# Shaping a nanobody against ribosomal protein uS11c

The surface this nanobody covers is a set of beta strands and adjoining loops, with hydrophobic side chains lying beside basic ones. It belongs to small ribosomal subunit protein uS11c from Gnetum parvifolium.

Target sequence: MALTKPKKIPRYRRNKPEIRKVDKGIIHIRASFNNTIITVTNVLGCVISWSSAGACGFKGPKKGSAFAAQKATENVIRMVVINRATVLITGCGKGRDAALRVIHQNYIPIHAVLDVTPTPHNGCRPPVKRRI

Starting nanobody: EVQLVESGGGVVQPGGSLRLSCAASGFTISDSDTYWYRQAAGIERELIAAITPGGGTGYVDSVKGRFTISRDNSENTMYLQMNSLRAEDTGLYYCARDPSPDAPYKPGESILSWGQGTLVTVSS

Here is the predicted structure of the unmutated complex.
């Protein structure tokens, strides 16, 4: 009566990691055109959780995709509980907005956002094309 | 060995200005993300400003428009120009550095090097 196929179990199966609680944390979003890296630290810079598009298994140009950034952010946030977050954003890659969206959808309280994009008043290149 | 040395703190009246300096040694300042933090009495340190190797800058809302982070690569020094100072800006100001922003990290690993701090007091 075996109605299902055996699933391939990832070789590194995690029962576990302890969910880390942090009162005030910094969520570092580094979204280049070719990658997205998400790191959560406490205010003193000690790493609590991190992931990247590469760590999620994406390769080559797909590491810069919005979907890869979504997965990296989800993996990081799953491992922490943050009472108050400062978000530090570096880069103009497609992963920037995707990571912010995941943080918002997971109801992480945001105290402050620092966007270190090089353009003084526009941040990234215009994010929306005009159609009219 | 990495060292960060802050200077330029002092006592100013509200509305006044100060320029803080962070002299770096043991690394090239333009190769790292570098930060200003501040710590008021009884409060944890807070990140207030950042500058990247590419020259991008960012600020928390409470200082945006009043503070300007910059660096001089020939002097290997980062600066914080603080204008329109307010009493709530009083505190110990630290510079900090992240040497490998694109590297994988382990939980519990510290990614920042810190200076010793310079005191800013804004009072009448």
């Amino acid at each position: 009566m075996a109605l299902t196929k055996p699933k391939k179990i990832p070789r590194y199966r995690r029962n576990k990691p302890e969910i880390r609680k942090v009162d005030k944390g910094i969520i570092h979003i580094r979204a280049s055109f070719n990658n997205t890296i998400i790191t959560v630290t406490n205010v003193l810079g000690c790493v609590i959780s991190w992931s990247s598009a590469g760590a999620c298994g994406f390769k080559g140009p797909k590491k810069g995709s919005a979907f890869a950034a979504q997965k990296a952010t989800e993996n990081v946030i799953r491992m922490v509980v943050i009472n108050r977050a400062t978000v530090l954003i570096t880069g103009c890659g497609k992963g920037r907005d995707a990571a912010l969206r995941v943080i918002h959808q997971n109801y992480i309280p945001i105290h402050a956002v620092l966007d270190v994009t090089p353009t003084p008043h526009n941040g990234c290149r215009p994010p929306v094309k005009r159609r009219i | 060995e990495v060292q960060l040395v802050e200077s330029g703190g002092g006592v100013v009246q509200p509305g006044g200005s100060l320029r803080l300096s962070c002299a770096a040694s043991g690394f090239t300042i333009s190769d790292s993300d570098t930060y200003w933090y501040r710590q008021a009495a009884g409060i944890e340190r807070e990140l207030i400003a950042a500058i990247t190797p590419g020259g991008g800058t960012g600020y928390v809302d409470s200082v945006k428009g009043r503070f300007t982070i910059s660096r001089d690569n020939s002097e290997n020094t980062m600066y914080l120009q603080m204008n329109s100072l307010r009493a709530e800006d009083t505190g110990l100001y630290y510079c900090a550095r992240d040497p490998s922003p694109d590297a994988p990290y382990k939980p519990g690993e510290s990614i920042l090097s810190w200076g010793q701090g310079t005191l800013v007091t804004v009072s009448s």

Every structure and outcome here comes from computation, and none from a laboratory measurement. Each mutant is made from and compared with the reference, the best design so far. Numbering runs sequentially along each chain, without an antibody scheme, and residues are the binder's unless marked as the target's.

## Mutant 1

G56 and G58 in CDR2 skim target residues 114–118, while Y105 in CDR3 rests on target T39, V47 and W50, hydrogen-bonding to the last one's backbone. True or false: G56F/G58D/Y105F costs predicted binding?

True, a great deal. No reliable complex emerges. Crowding at the former glycines or loss of the tyrosine hydroxyl could be responsible.

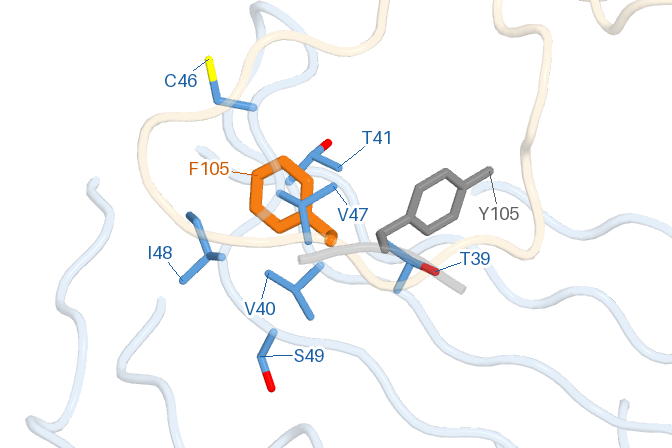
Y105F is overlaid on the reference pose near target T39 and V47, with the old side chain gray, the new orange and the target blue. Throughout, dashed lines are the polar contacts of just the one model drawn; some don't hold up in repeat predictions, and the text doesn't count them.

## Mutant 2

T52 sits against target V116, Y59 grazes target V113 and L114, and L112 covers target G45. Should you expect T52D/Y59D/L112V to leave binding intact or change it?

Predicted binding changes greatly for the worse, with no dependable pose. Two new carboxylates may be unwelcome beside this hydrophobic patch.

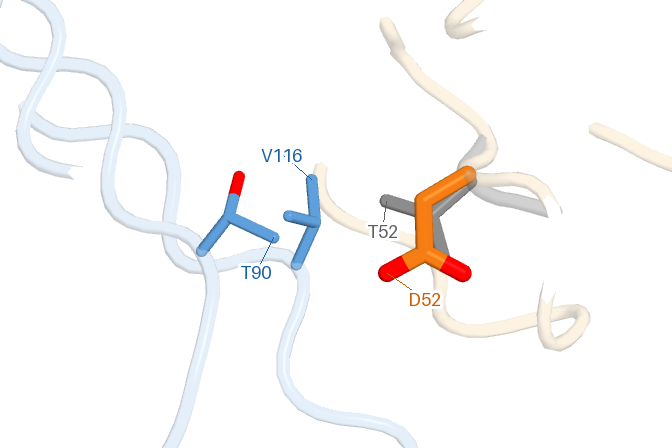
T52D is overlaid on the reference pose beside target T90 and V116.

## Mutant 3

T57 lightly touches target D115 and V116, K106 target V47 and W50, and P107 target R20, V47 and I48. What does T57Q/K106Y/P107R do to predicted affinity?

It holds about steady, and the reference stays. Q57 and Y106 remain peripheral. R107 leans on target I48 but nears the like charge of target R20, effects that may cancel.

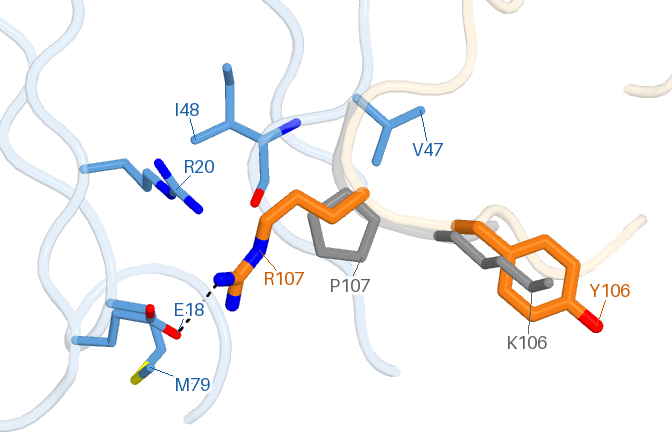
P107R and K106Y appear with target R20, V47 and I48.

## Mutant 4

I111 lies against target T41 and G45, sharing a backbone hydrogen bond with the latter, while G56 and K106 make glancing contacts. Does G56S/K106H/I111F retain less predicted affinity than the reference?

Yes, far less, and the binder cannot be placed reliably. The phenyl ring may be too large for isoleucine's site, though S56 could also interfere.

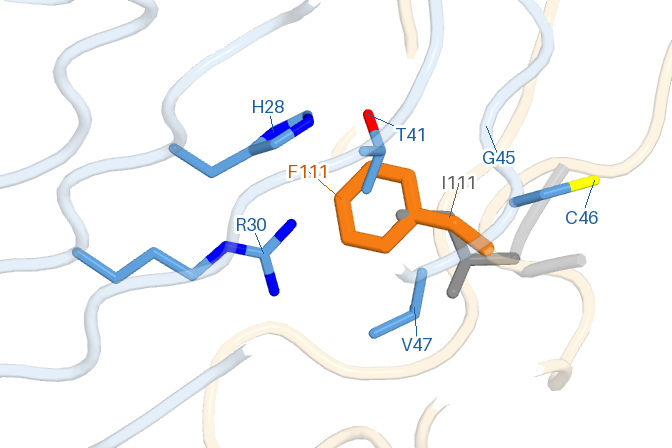
I111F is shown among target H28, T41 and G45.

## Mutant 5

S100 has no lasting contact, K106 brushes target V47 and W50, and S110 skims target residues 44–46. True or false: S100N/K106P/S110N costs predicted binding?

False. Predicted binding improves, and this mutant becomes the reference. N110 hydrogen-bonds to the backbone of target L44 and settles against target G45, while N100 and P106 touch little or nothing. The amide's longer reach is a plausible cause, although proline may also stiffen CDR3.

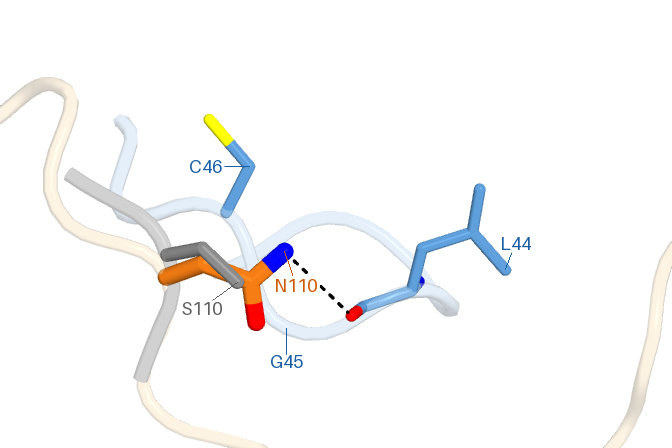
S110N appears beside target L44, G45 and C46.

## Mutant 6

G108 and I111 pair backbone to backbone with target V47 and G45 respectively, and L112 also meets target G45. Would you expect G108W/I111Q/L112M to preserve binding or alter it?

Predicted binding deteriorates sharply, leaving no trustworthy pose. Tryptophan may resist the backbone shape that glycine allows, and glutamine puts a polar group where isoleucine supplies nonpolar packing.

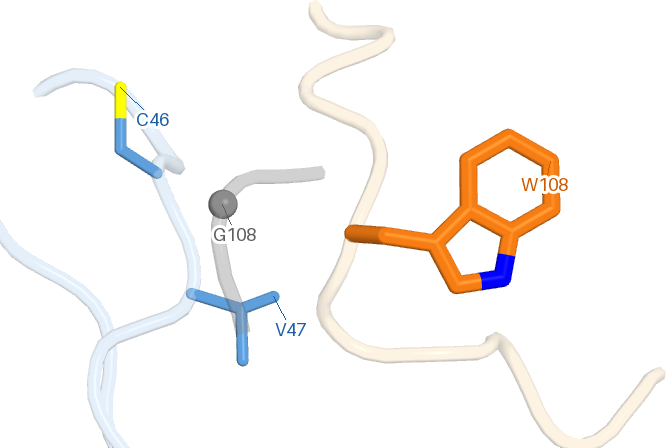
G108W is drawn with target C46 and V47.

## Mutant 7

D98 forms a salt bridge with target R30, N100 has no steady partner, and N110 bonds to target L44. How does predicted affinity respond to D98M/N100S/N110S?

It stays roughly level, so the reference is unchanged. M98 only grazes target H28 and R30, S110 loses the hydrogen bond, and I111 gains packing against target H28. The salt bridge seems dispensable, and a benefit from methionine may offset the loss at 110.

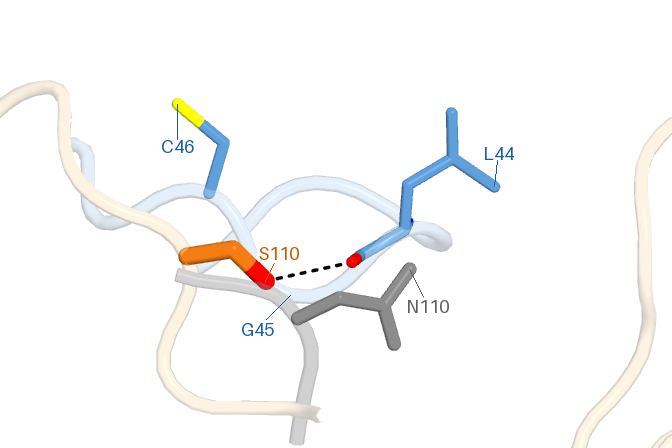
N110S is shown beside target L44, G45 and C46.

## Mutant 8

S32 makes no stable contact, G54 brushes target P118, and D98 pairs with target R30. Does S32Y/G54E/D98L have less predicted affinity than the reference?

No, it has more and becomes the reference. Y32 and E54 add no contacts, and L98 merely grazes target R30. Elsewhere, E44 now meets target K24, P107 target I48, and I111 target H28. Removing the charge at 98 may let the binder settle differently, but no single swap can be credited.

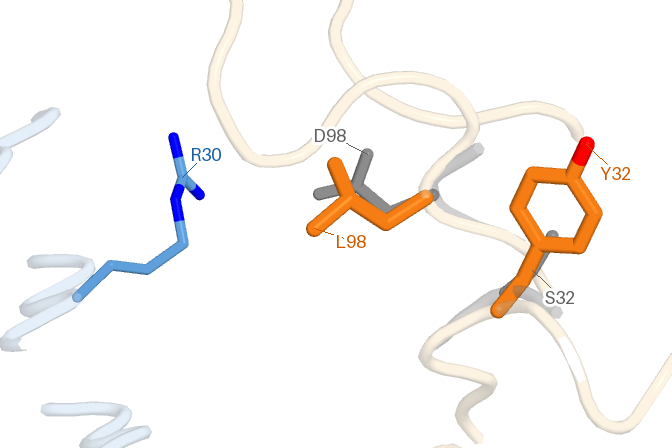
D98L and S32Y appear with target R30.

## Mutant 9

L98, D102 and P106 lightly touch target R30, I37 and V47 respectively. True or false: L98Y/D102V/P106I weakens predicted binding?

True. Y98 presses against target H28 and R30, and A103 and I111 gain contacts, but V60, P107 and N110 lose packing against target A112, I48 and G45 respectively. The larger ring or the missing proline may shift CDR3.

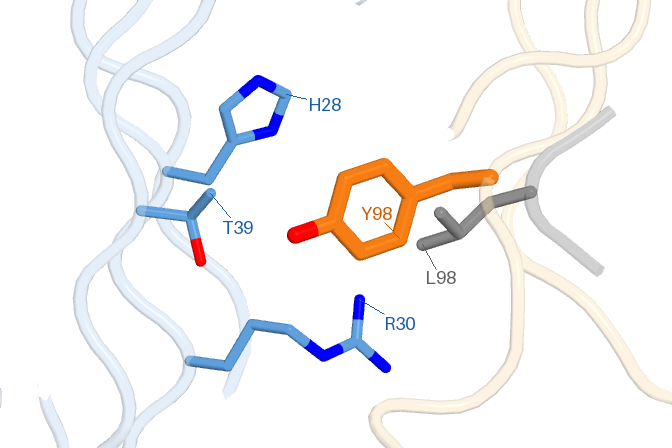
L98Y is drawn among target H28, R30 and T39.

## Mutant 10

L98 grazes target R30, N100 lacks a steady contact, and N110 engages target L44 and G45. Should L98I/N100S/N110P leave predicted binding intact or change it?

It changes much for the worse. I98 and S100 resemble their predecessors in contacts, but P110 disengages, and packing against target R20, K24 and H28 is lost. Proline cannot donate asparagine's hydrogen bond and may distort the neighboring backbone.

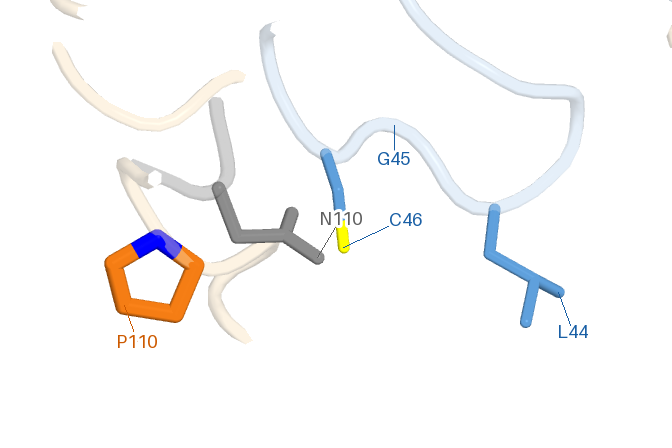
N110P appears beside target L44, G45 and C46.

## Mutant 11

L98 just reaches target R30, P99 has no regular partner, and N110 bonds to target L44. What happens to predicted affinity with L98E/P99L/N110S?

It falls. E98 restores a salt bridge to target R30, L99 stays uninvolved, and S110 gives up the hydrogen bond. The charge pair apparently cannot repay that loss or a possible loosening of the loop.

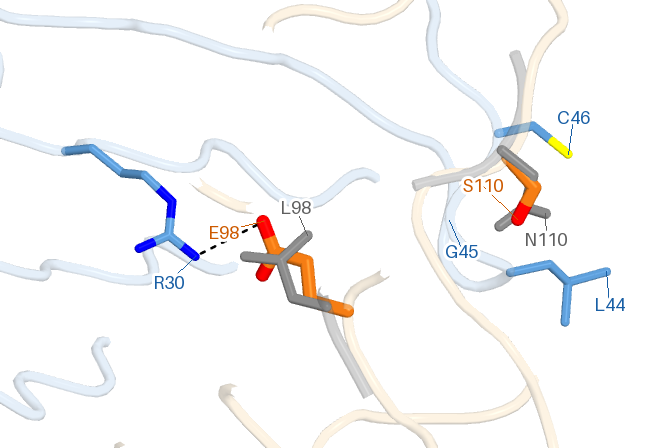
N110S and L98E are shown with target R30, L44 and G45.

## Mutant 12

N110 bonds to target L44 and, like L112, rests on target G45, while N100 remains free. Does N100S/N110P/L112Y keep less predicted affinity than the reference?

Yes, much less. P110 only skims target L44 and C46, Y112 finds no stable contact, and P107 and I111 lose packing. A second large drop with P110 suggests that proline disrupts this stretch, although both mutants also carry N100S.

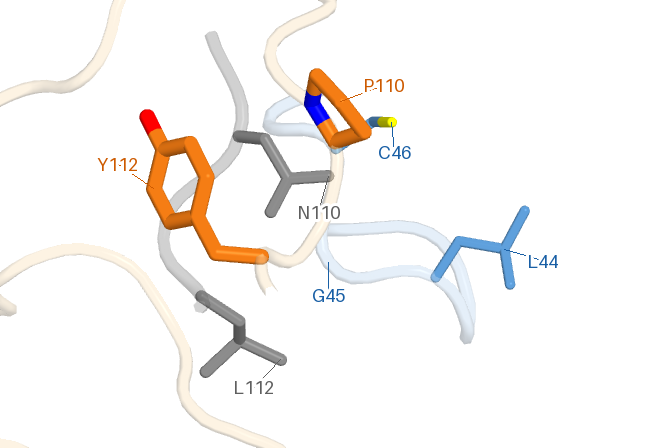
N110P and L112Y appear beside target L44, G45 and C46.

## Mutant 13

In this reference, D33 grazes target T90, G56 target V116 and P118, and P106 target V47. True or false: D33E/G56T/P106A sacrifices predicted binding?

True, and heavily. Yet E33 gains a salt bridge with target R30, T56 lies against target residues 116–118, and A106 keeps its light touch. The contacts do not explain the drop. Glycine or proline may matter for loop shape.

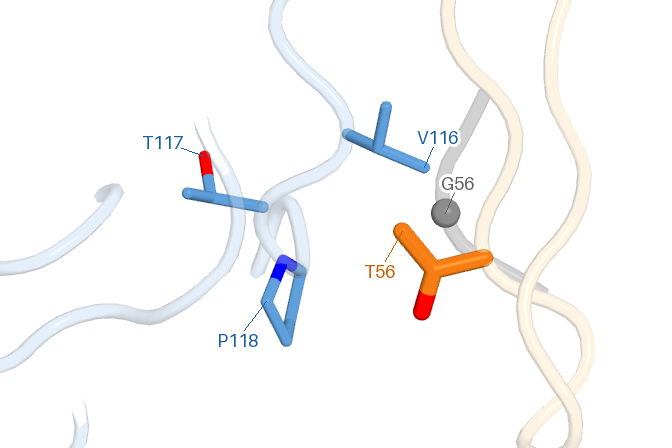
G56T is drawn with target V116, T117 and P118.

## Mutant 14

P101, Y105 and L112 rest against target R30, V47 and G45 respectively. Would you expect P101L/Y105R/L112Y to maintain binding or shift it?

Predicted binding shifts for the worse. L101 moves to target H28, R105 stays on target V47, and Y112 spreads over target H28, L44 and G45. Y37 gains a hydrogen bond, but N110 loses its bond and packing, and L47 leaves target L88. The bulky tyrosine may displace N110.

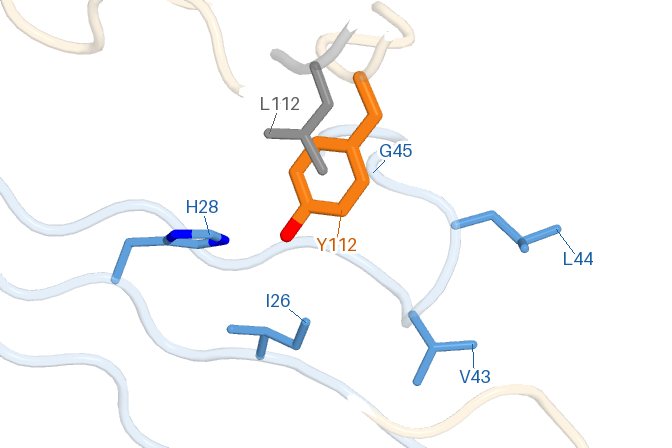
L112Y is shown among target H28, L44 and G45.

## Mutant 15

G58 and Y59 skim target residues 113–116, while I111 nestles among target H28, T41 and G45. Where does G58I/Y59L/I111S take predicted affinity?

Steeply down, with no credible pose. Serine probably leaves isoleucine's site underfilled, and a branched side chain at 58 may crowd the target.

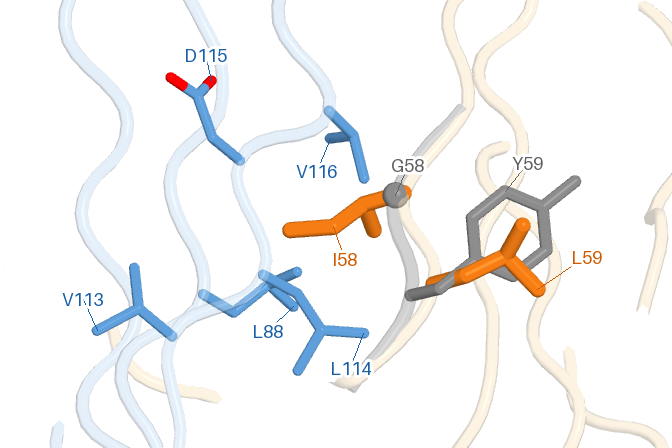
G58I and Y59L are overlaid on the reference pose near target V113, L114 and V116.

## Mutant 16

G58 brushes target residues 114–116, A103 grazes target W50, and E109 shares a backbone hydrogen bond with target V47. Does G58A/A103G/E109K retain less predicted affinity than the reference?

No, about the same, and the reference stays. A58 fits against target residues 114–116, G103 loses its contact, and K109 keeps the bond. The charge reversal is probably tolerated because position 109 binds through its backbone.

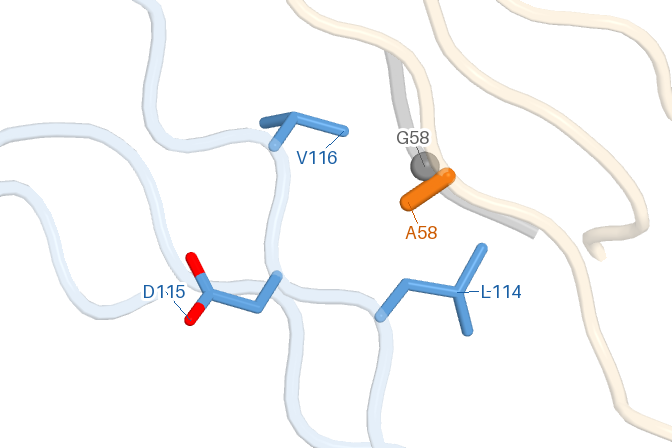
G58A appears with target L114, D115 and V116.

## Mutant 17

Y105 leans on target V47, G108 pairs with that residue's backbone, and N110 engages target L44 and G45. True or false: Y105N/G108K/N110V reduces predicted binding?

True, severely, and no reliable complex is found. Losing aromatic packing, glycine's flexibility and the amide at 110 together plausibly undoes CDR3's fit along this strand.

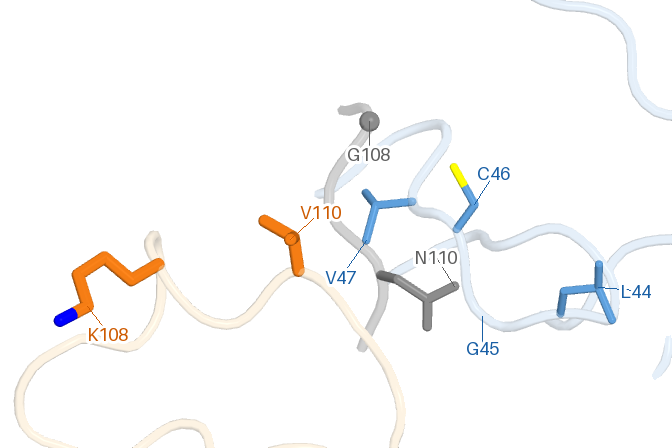
N110V and G108K are overlaid on the reference pose beside target residues 44–47.

## Mutant 18

D33 lightly touches target T90, P107 sits against target R20 and I48, and L112 covers target G45. Should you expect D33E/P107W/L112S to leave binding intact or change it?

Predicted binding becomes far weaker, and the pose is uncertain. Tryptophan may overfill proline's place, while serine removes nonpolar bulk. D33E, shared with mutant 13, may also contribute.

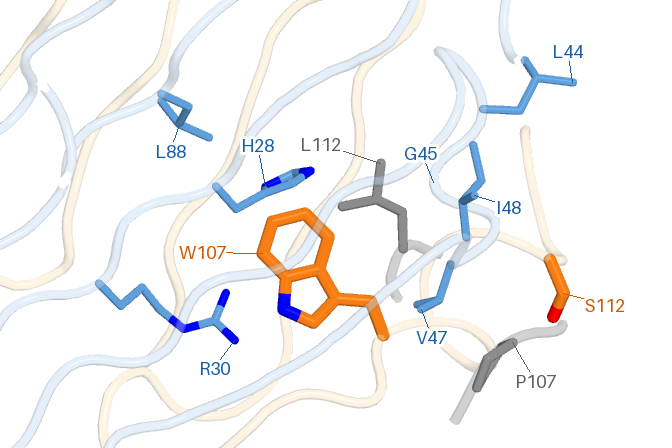
P107W and L112S are overlaid on the reference pose near target G45, V47 and I48.

## What this target wants

The best design is mutant 8, which carries S32Y/G54E/D98L along with S100N/K106P/S110N from mutant 5. Its predicted binding is far better than the starting nanobody's.

Final sequence: EVQLVESGGGVVQPGGSLRLSCAASGFTISDYDTYWYRQAAGIERELIAAITPEGGTGYVDSVKGRFTISRDNSENTMYLQMNSLRAEDTGLYYCARLPNPDAPYPPGENILSWGQGTLVTVSS

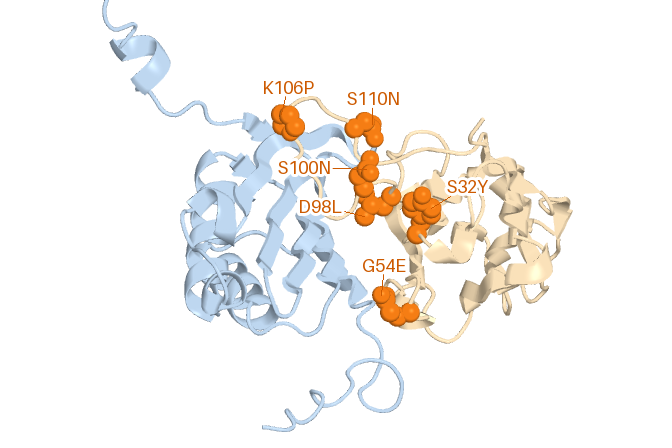
The whole final complex shows the target in pale blue, the binder in pale orange and the side chains changed from the start as orange spheres.

The predictions favor a CDR3 that follows target residues 44–47. G108 and E109 pair with the backbone of target V47, and I111 with that of target G45. The preferred residues are glycine at 108, a hydrogen-bonding asparagine at 110, and aliphatic isoleucine and leucine at 111 and 112. Nearby, the rings of P101, P104, Y105 and P107 cover target R30, W50, V47 and I48 respectively.

Largely hydrophobic packing completes the modelled interface: Y35, Y37, L47, T52 and V60 cover target I26, L88, L114 and V116, while R45 and W114 meet target L44. Leucine at 98 accompanies the best result, and a salt bridge to target R30 appears unnecessary. There is room for alanine at 58 and for either charge at 109.

The predictions disfavor mutants that replace G56, G108, I111 or L112, put proline at 110 or glutamate at 33, or bring aspartates or extra bulk against target residues 113–116. Because the swaps always come in groups, these preferences are inferences about each position. Across them, preserving CDR3's fit to the target backbone seems to matter more than adding contacts.